# Reading a minibinder's interface with a Tat pathway signal protein

The surface this binder covers lies mostly near the C-terminus of a Tat pathway signal protein from Brevundimonas. It takes in an exposed strand, parts of neighboring strands, and a loop leading into a helix.

The target sequence, possibly one domain of the protein: MDRRQMITGLWASSCLMAAAPAAYAGPKAEGGSSAGGQLRMALTNATVLRRTGRRGVMSVESTLDIADGALFERAKLSQPRLNAAFNEAIQLYASRMLPHAVPDLNAITATLQRATDCVLGRAGAKVLLGTVMVT

The starting binder, 71 residues long: ESAYRRSSRRFRRADFRSLSAELRAKLRAALGGIPDSRIRIEQLPAPDDEEVFFVYDENDEILATVARYRQ

Modelled complex:
Amino acid sequence: MDRRQMITGLWASSCLMAAAPAAYAGPKAEGGSSAGGQLRMALTNATVLRRTGRRGVMSVESTLDIADGALFERAKLSQPRLNAAFNEAIQLYASRMLPHAVPDLNAITATLQRATDCVLGRAGAKVLLGTVMVT
Amino acid sequence: ESAYRRSSRRFRRADFRSLSAELRAKLRAALGGIPDSRIRIEQLPAPDDEEVFFVYDENDEILATVARYRQ
Repeated sequence: MDRRQMITGLWASSCLMAAAPAAYAGPKAEGGSSAGGQLRMALTNATVLRRTGRRGVMSVESTLDIADGALFERAKLSQPRLNAAFNEAIQLYASRMLPHAVPDLNAITATLQRATDCVLGRAGAKVLLGTVMVT
Repeated sequence: ESAYRRSSRRFRRADFRSLSAELRAKLRAALGGIPDSRIRIEQLPAPDDEEVFFVYDENDEILATVARYRQ
């Protein structure tokens, strides 16, 4: 709450992405479409509670598989927001895990897919999980 | 199934060497250099498109849980 200028609509509407379109899509995206591709995401870490009360770490590897070239470029430009959304989604999942529970890969994929679609403002970037590990 | 019959099911013991080189490297990185000879791996029942296992130390404490889709 350090911002005195109270432009709060940006955050309160994080899934609405009202401000994202204009400033960042313009510079280099016009002209030609690039090919799609795979975008390897930064490792997503979250804190879990172990049965002994000790803190553990849940780590999730993921990649976005994106056929559309324009969406692929948008995803690359959006990586800081994607990373933040992934961290939030996985921390929420991890906070609900029972100690020593097996990670539910389908549930993790689904929550990361929702976060991806929300940040990018559309579907079309498929989440592929790598290894999920709890230490 | 009854509790008695459930206790007769075995987790399949997996050899650390049977894991892919990629997964071994990730485990070494996550576990902080614990020697391979000091860990034991048990593969859990899982859906056909998944693999799940526990990694134990020599005191039978769980060091890690691993889950991934099969390739």

All structures and outcomes here are a model's predictions, plausible but untested by experiment.

At the start, the binder's third strand pairs with the target strand, with backbone hydrogen bonds from binder T65 and A67 to target V134 and V132. The binder's second helix lies against target E61 and M133. Each design swaps binder residues in the parent, the best design so far. Target residues are always labelled as such.

## A64→Q, A67→W, Y69→S

Problem: What is the expected binding outcome of these swaps?

Solution: Probably greatly diminished binding.

In the parent's third strand, A64 grazes target V134 and T135, A67 sits against target P103 and L105, and Y69 touches target L105 and L129 while hydrogen-bonding to target L105 and N106. The new design has no reliable placement. Tryptophan may crowd the site and serine may leave a gap, but their effects cannot be separated.

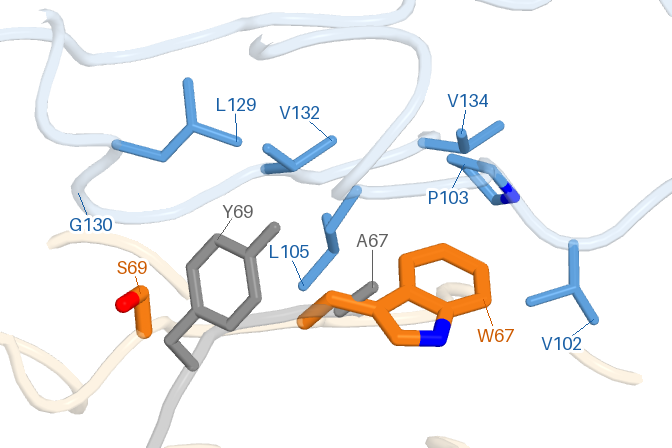
A67→W and Y69→S near target P103, L105 and L129, with old side chains gray, new ones orange and target residues blue. Throughout, dashed lines are the polar contacts of just the one model drawn; only those that persist from model to model count as bonds in the text.

## E50→Q, I62→V, Y69→L

Problem: Can I order this design without worrying about losing binding?

Solution: No, binding is predicted to drop.

Q50, in the second strand, still touches target L105. In a loop, the shorter V62 keeps its backbone hydrogen bond to target R50 but misses target H100. L69 retains target L105 but loses target L129 and tyrosine's hydrogen bonds. Either loss could contribute.

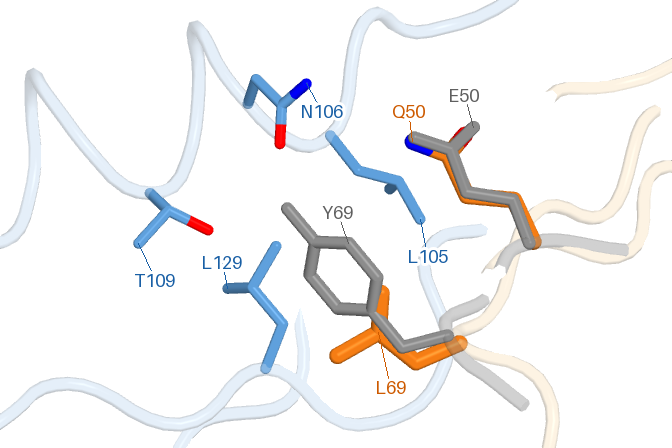
Y69→L and E50→Q beside target L105, N106, T109 and L129.

## I39→L, E42→L, I62→L

Problem: If this design were built, would it beat the parent?

Solution: Most likely, yes.

Positions 39, in a loop, and 42, in the first strand, make no lasting target contact. L62, like isoleucine, touches target H100 and bonds through its backbone to target R50. Leucine may fit better, or the distant swaps may help the fold; the contacts do not say. This design becomes the parent, with all three swaps.

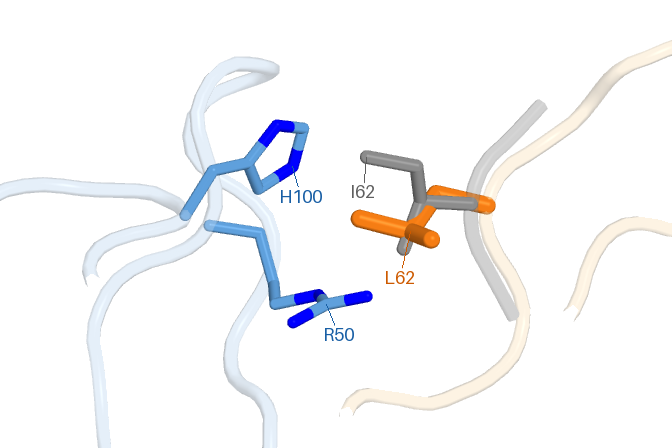
I62→L beside target R50 and H100.

## A3→F, R10→G, D60→G

Problem: How is binding expected to respond to these swaps?

Solution: It is probably unchanged.

Positions 3 and 10 in the first helix and 60 in a loop stay clear of the target before and after. L62 slips off target H100 at no evident cost. The parent stays.

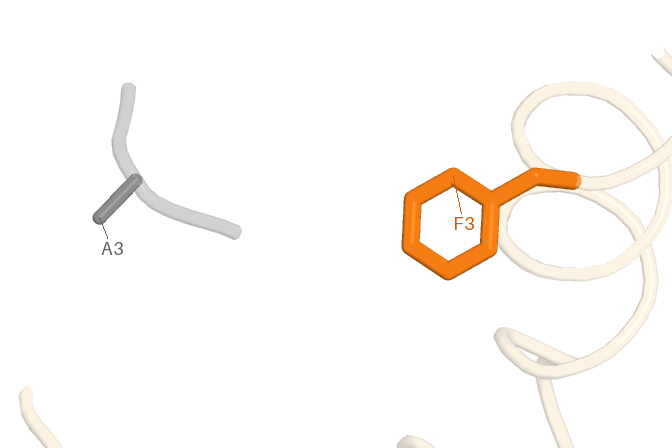
A3→F, with the old binder laid onto the new pose and no target residue close enough to draw.

## V52→P, A64→P, A67→V

Problem: Can I order these swaps and expect to keep binding?

Solution: No, binding is predicted to drop sharply.

The model finds no convincing way to seat this binder. In the parent, V52 rests on target V102, and A64 and A67 belong to the pairing strand. Proline lacks a backbone NH and suits strands poorly, so two prolines may disrupt the sheet. Valine may also be too wide at 67.

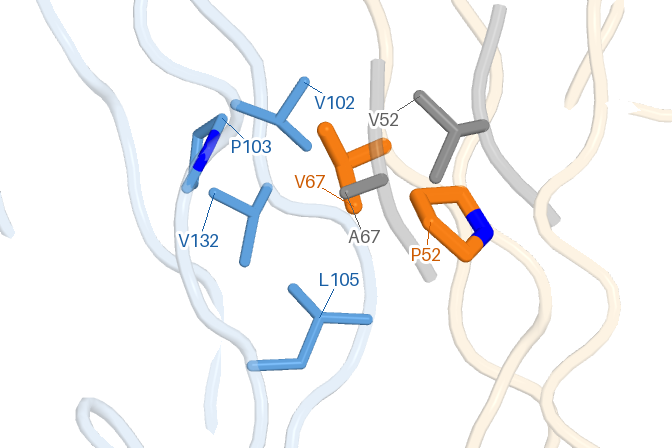
A67→V and V52→P near target V102, P103, L105 and V132.

## D36→E, D48→E, Y56→F

Problem: Once built, would this design be expected to outbind the parent?

Solution: Probably not; they would be even.

Two loop residues lengthen but stay acidic, and position 56 in the second strand loses a hydroxyl. None engages the target in either form, which fits the flat result. The parent stays.

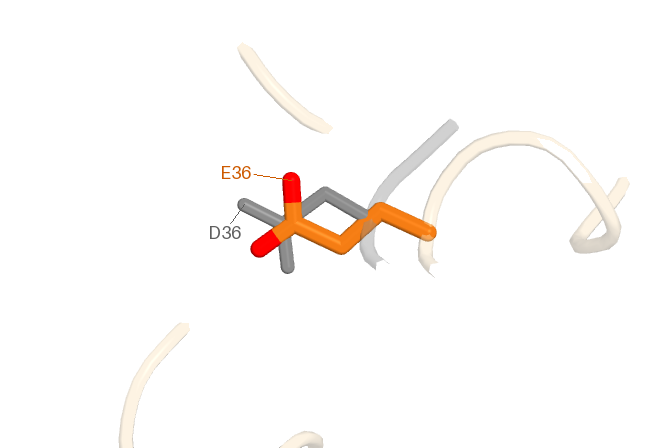
D36→E, with no target residue close enough to draw.

## D15→E, S37→D, Y56→F

Problem: What is the expected effect of these swaps on binding?

Solution: Probably little or none.

Loop positions 15 and 37, like 56, make no steady target contact before or after. The added negative charge seems tolerated there, and the parent is kept.

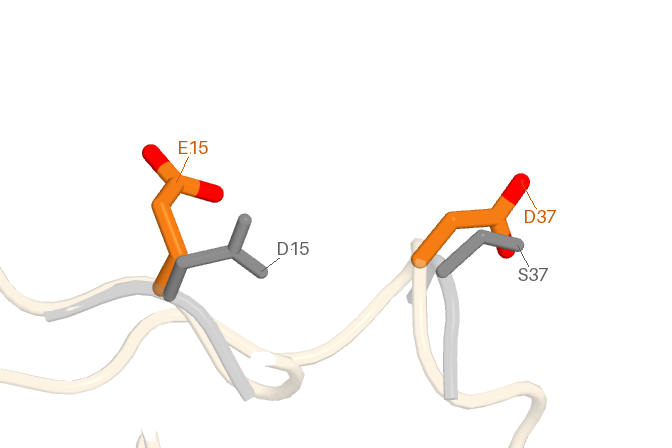
D15→E and S37→D, with no target residue close enough to draw.

## L63→F, A64→F, V66→I

Problem: Can I order this design without risking binding?

Solution: No, binding is expected to drop.

All three lie in the pairing strand. F63 only brushes the target, as leucine did. F64 now presses on target M133 and T135, and I66 keeps valine's contact with target M133. In the second helix, however, L27 loses target M133, and K26 trades its hydrogen bond to target T131 for simple contact. The added bulk may displace that helix. The parent stays.

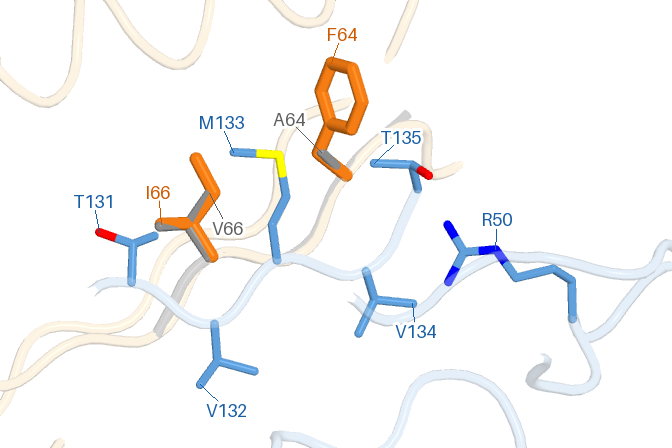
V66→I and A64→F along the target strand from T131 to T135.

## A30→V, V66→I, A67→K

Problem: Assuming this variant were made, is it predicted to bind better than the parent?

Solution: Probably not; it would fall short.

V30, in the second helix, turns a glancing touch into packing against target M133 and T135, and I66 stays on target M133. K67 keeps the strand pairing and target L105, reaches target V102, and hydrogen-bonds to the backbone of target P103. Meanwhile V52 loses target V102 and L62 loses target H100. The long lysine may gain its contacts at its neighbors' expense.

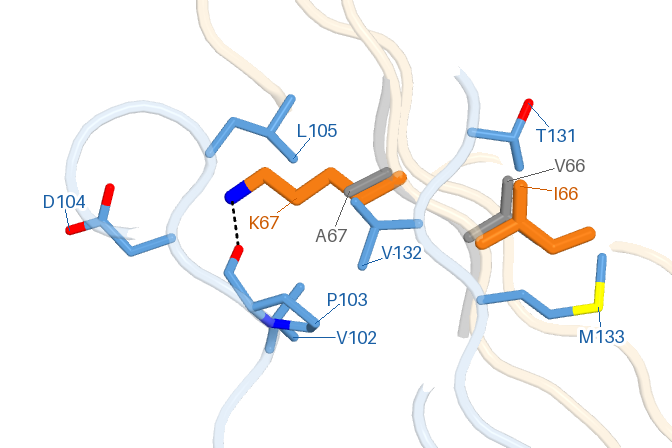
A67→K and V66→I near target V102, P103, L105 and M133.

## L27→H, A67→S, Y69→F

Problem: What binding outcome is expected from these swaps?

Solution: Probably diminished binding.

H27 keeps target M133, reaches target T135 and hydrogen-bonds to target S59. E22 and L23 gain contacts too, while K26 loses its bond to target T131 and L62 leaves target H100. S67 loses target P103, and F69 keeps its packing but cannot hydrogen-bond to target N106. Polar side chains at 27 and 67 may suit their greasy surroundings poorly, though neither is tested alone.

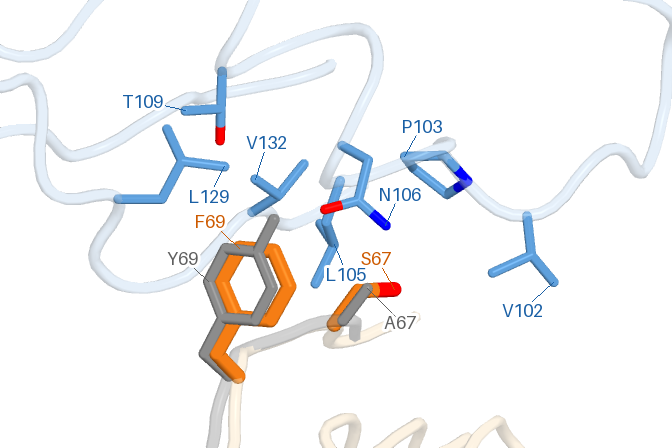
A67→S and Y69→F near target P103, L105, N106 and L129.

## L62→Y, R68→T, Y69→I

Problem: Is this design safe to order as far as binding goes?

Solution: No, modelled binding drops.

Y62 keeps leucine's contacts and adds packing on target R50. T68 hydrogen-bonds to target T131, which the parent's arginine only skims. I69 holds target L105 and L129 but loses the bond to target N106, and A67 comes off target P103. The gains may not offset losing the ring at 69.

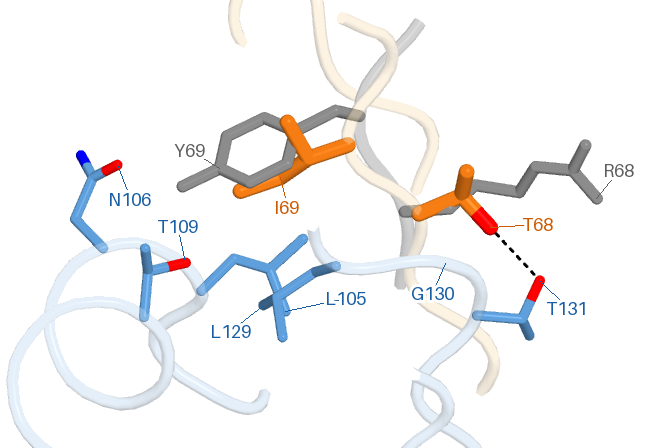
Y69→I and R68→T near target L105, N106, L129 and T131.

## L62→W, V66→I, Y69→K

Problem: If built, would this design surpass the parent?

Solution: Probably not; it is predicted to bind less well.

W62 spreads over target R50, H100, V134 and T135 but gives up the backbone bond to target R50. I66 still meets target M133. K69 keeps target L105 and the bond to target N106, yet misses target L129. That bond alone appears insufficient to preserve predicted binding.

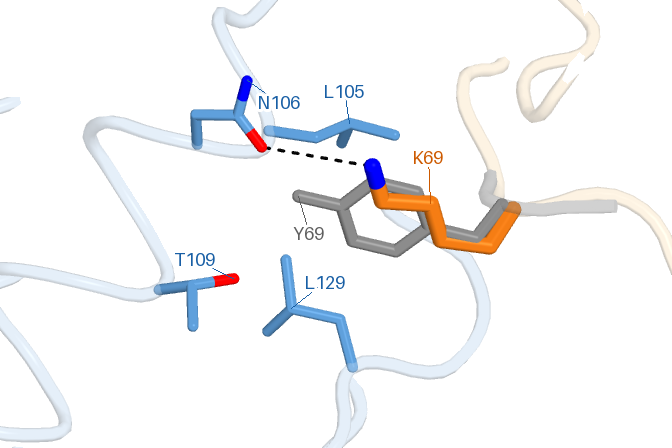
Y69→K beside target L105, N106, T109 and L129.

## A3→F, R5→E, Y56→F

Problem: What is the expected binding outcome here?

Solution: Probably improved binding.

F3 reaches from the first helix to target H100, which alanine did not, and K26 adds packing on target T131. E5 and F56 stay off the target. Ring-to-ring contact is a plausible benefit, but A3→F made no such contact alongside the glycine swaps, so it cannot take sole credit. All three swaps pass into the new parent.

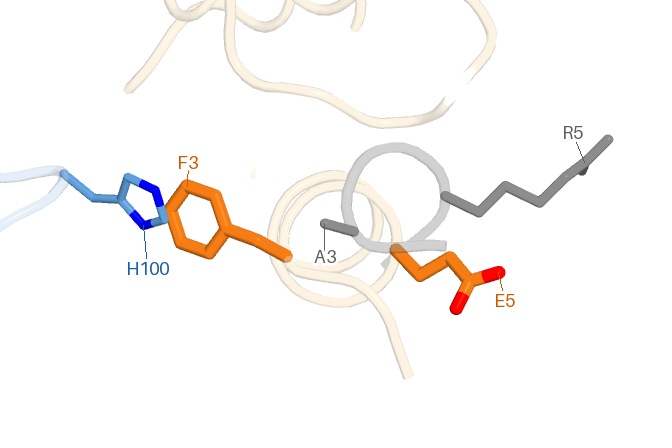
A3→F and R5→E, with target H100.

## I34→R, S37→D, L62→I

Problem: Can I order these swaps and expect binding to hold?

Solution: No, binding is predicted to drop.

Loop positions 34 and 37 remain off the target, and I62 keeps leucine's contacts with target R50 and H100, so the contacts do not explain the drop. It fits a preference for leucine at 62, but replacing the hydrophobic I34 could also unsettle the fold. The parent stays.

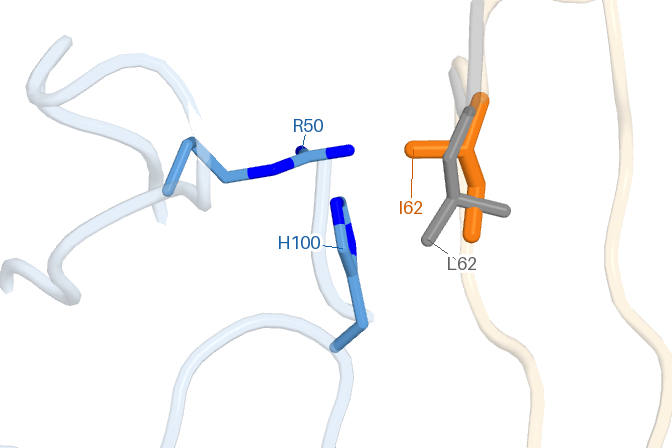
L62→I beside target R50 and H100.

## A30→V, R68→E, Y69→F

Problem: Assuming this design were built, would it beat the parent?

Solution: Probably not; they would be level.

V30 settles onto target M133 and T135, and E68 gains a hydrogen bond to target T131, though K26 stops packing there. F69 holds target L105 and L129 without the bond to target N106. The ring may matter more than its hydroxyl, or the other swaps may compensate. The parent is kept.

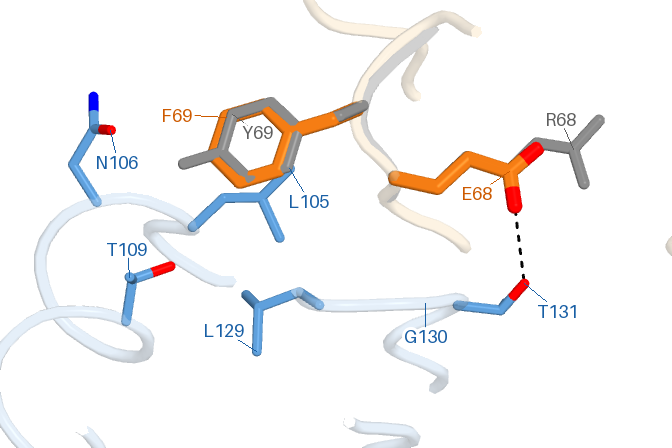
Y69→F and R68→E near target L105, N106, L129 and T131.

## L62→F, A64→N, Y69→E

Problem: What are these swaps expected to do to binding?

Solution: They probably diminish it greatly.

The binder shifts position, and none of the three new residues holds a target contact. Position 62 loses target R50 and H100, 64 leaves the target strand, and 69 loses target L105, N106 and L129. A charged glutamate between two target leucines is a plausible cause, though the other swaps may share the blame.

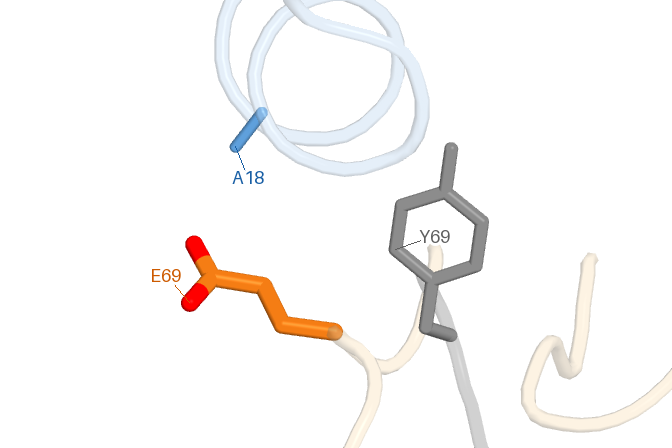
Y69→E, with the old binder laid onto the new pose and target A18 drawn.

## What this target wants from a binder

The best design overall carries A3→F, R5→E, I39→L, E42→L, Y56→F and I62→L. Its interface is modelled with confidence, and it is predicted to bind better than the start.

Its sequence: ESFYERSSRRFRRADFRSLSAELRAKLRAALGGIPDSRLRILQLPAPDDEEVFFVFDENDELLATVARYRQ

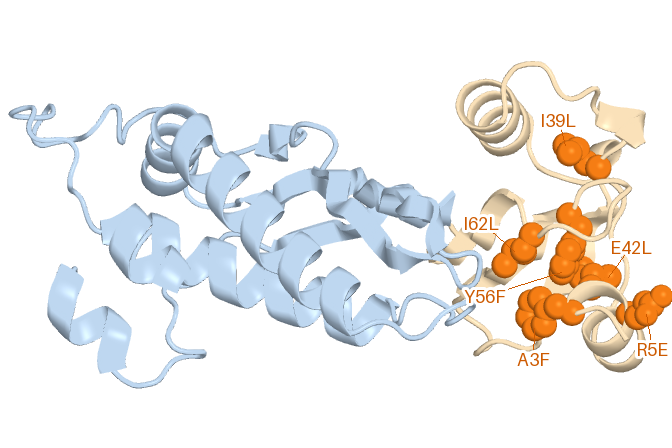
The whole final complex, with the target pale blue, the binder pale orange and side chains that differ from the start as orange spheres.

The predictions favor an intact binder strand, with T65 and A67 pairing to target V134 and V132. Position 67 appears to need a small nonpolar side chain against target P103 and L105, since every design replacing alanine fares worse. Position 69 seems to want an aromatic ring across target L105 and L129, with tyrosine also bonding to target N106.

Around this strand, the favored design puts L62 and F3 on target H100, V52 and F54 on target V102, and L27 and V66 on target M133. K26 supplies a salt bridge to target E61 and a hydrogen bond to target T131.

The predictions argue against strand prolines, larger residues at 64, 66 or 67, aromatics at 62, and nonaromatic residues at 69. Because the swaps always come in groups, each preference is an inference. Extra contacts alone are a poor guide, as several designs gain them and are still predicted to bind worse.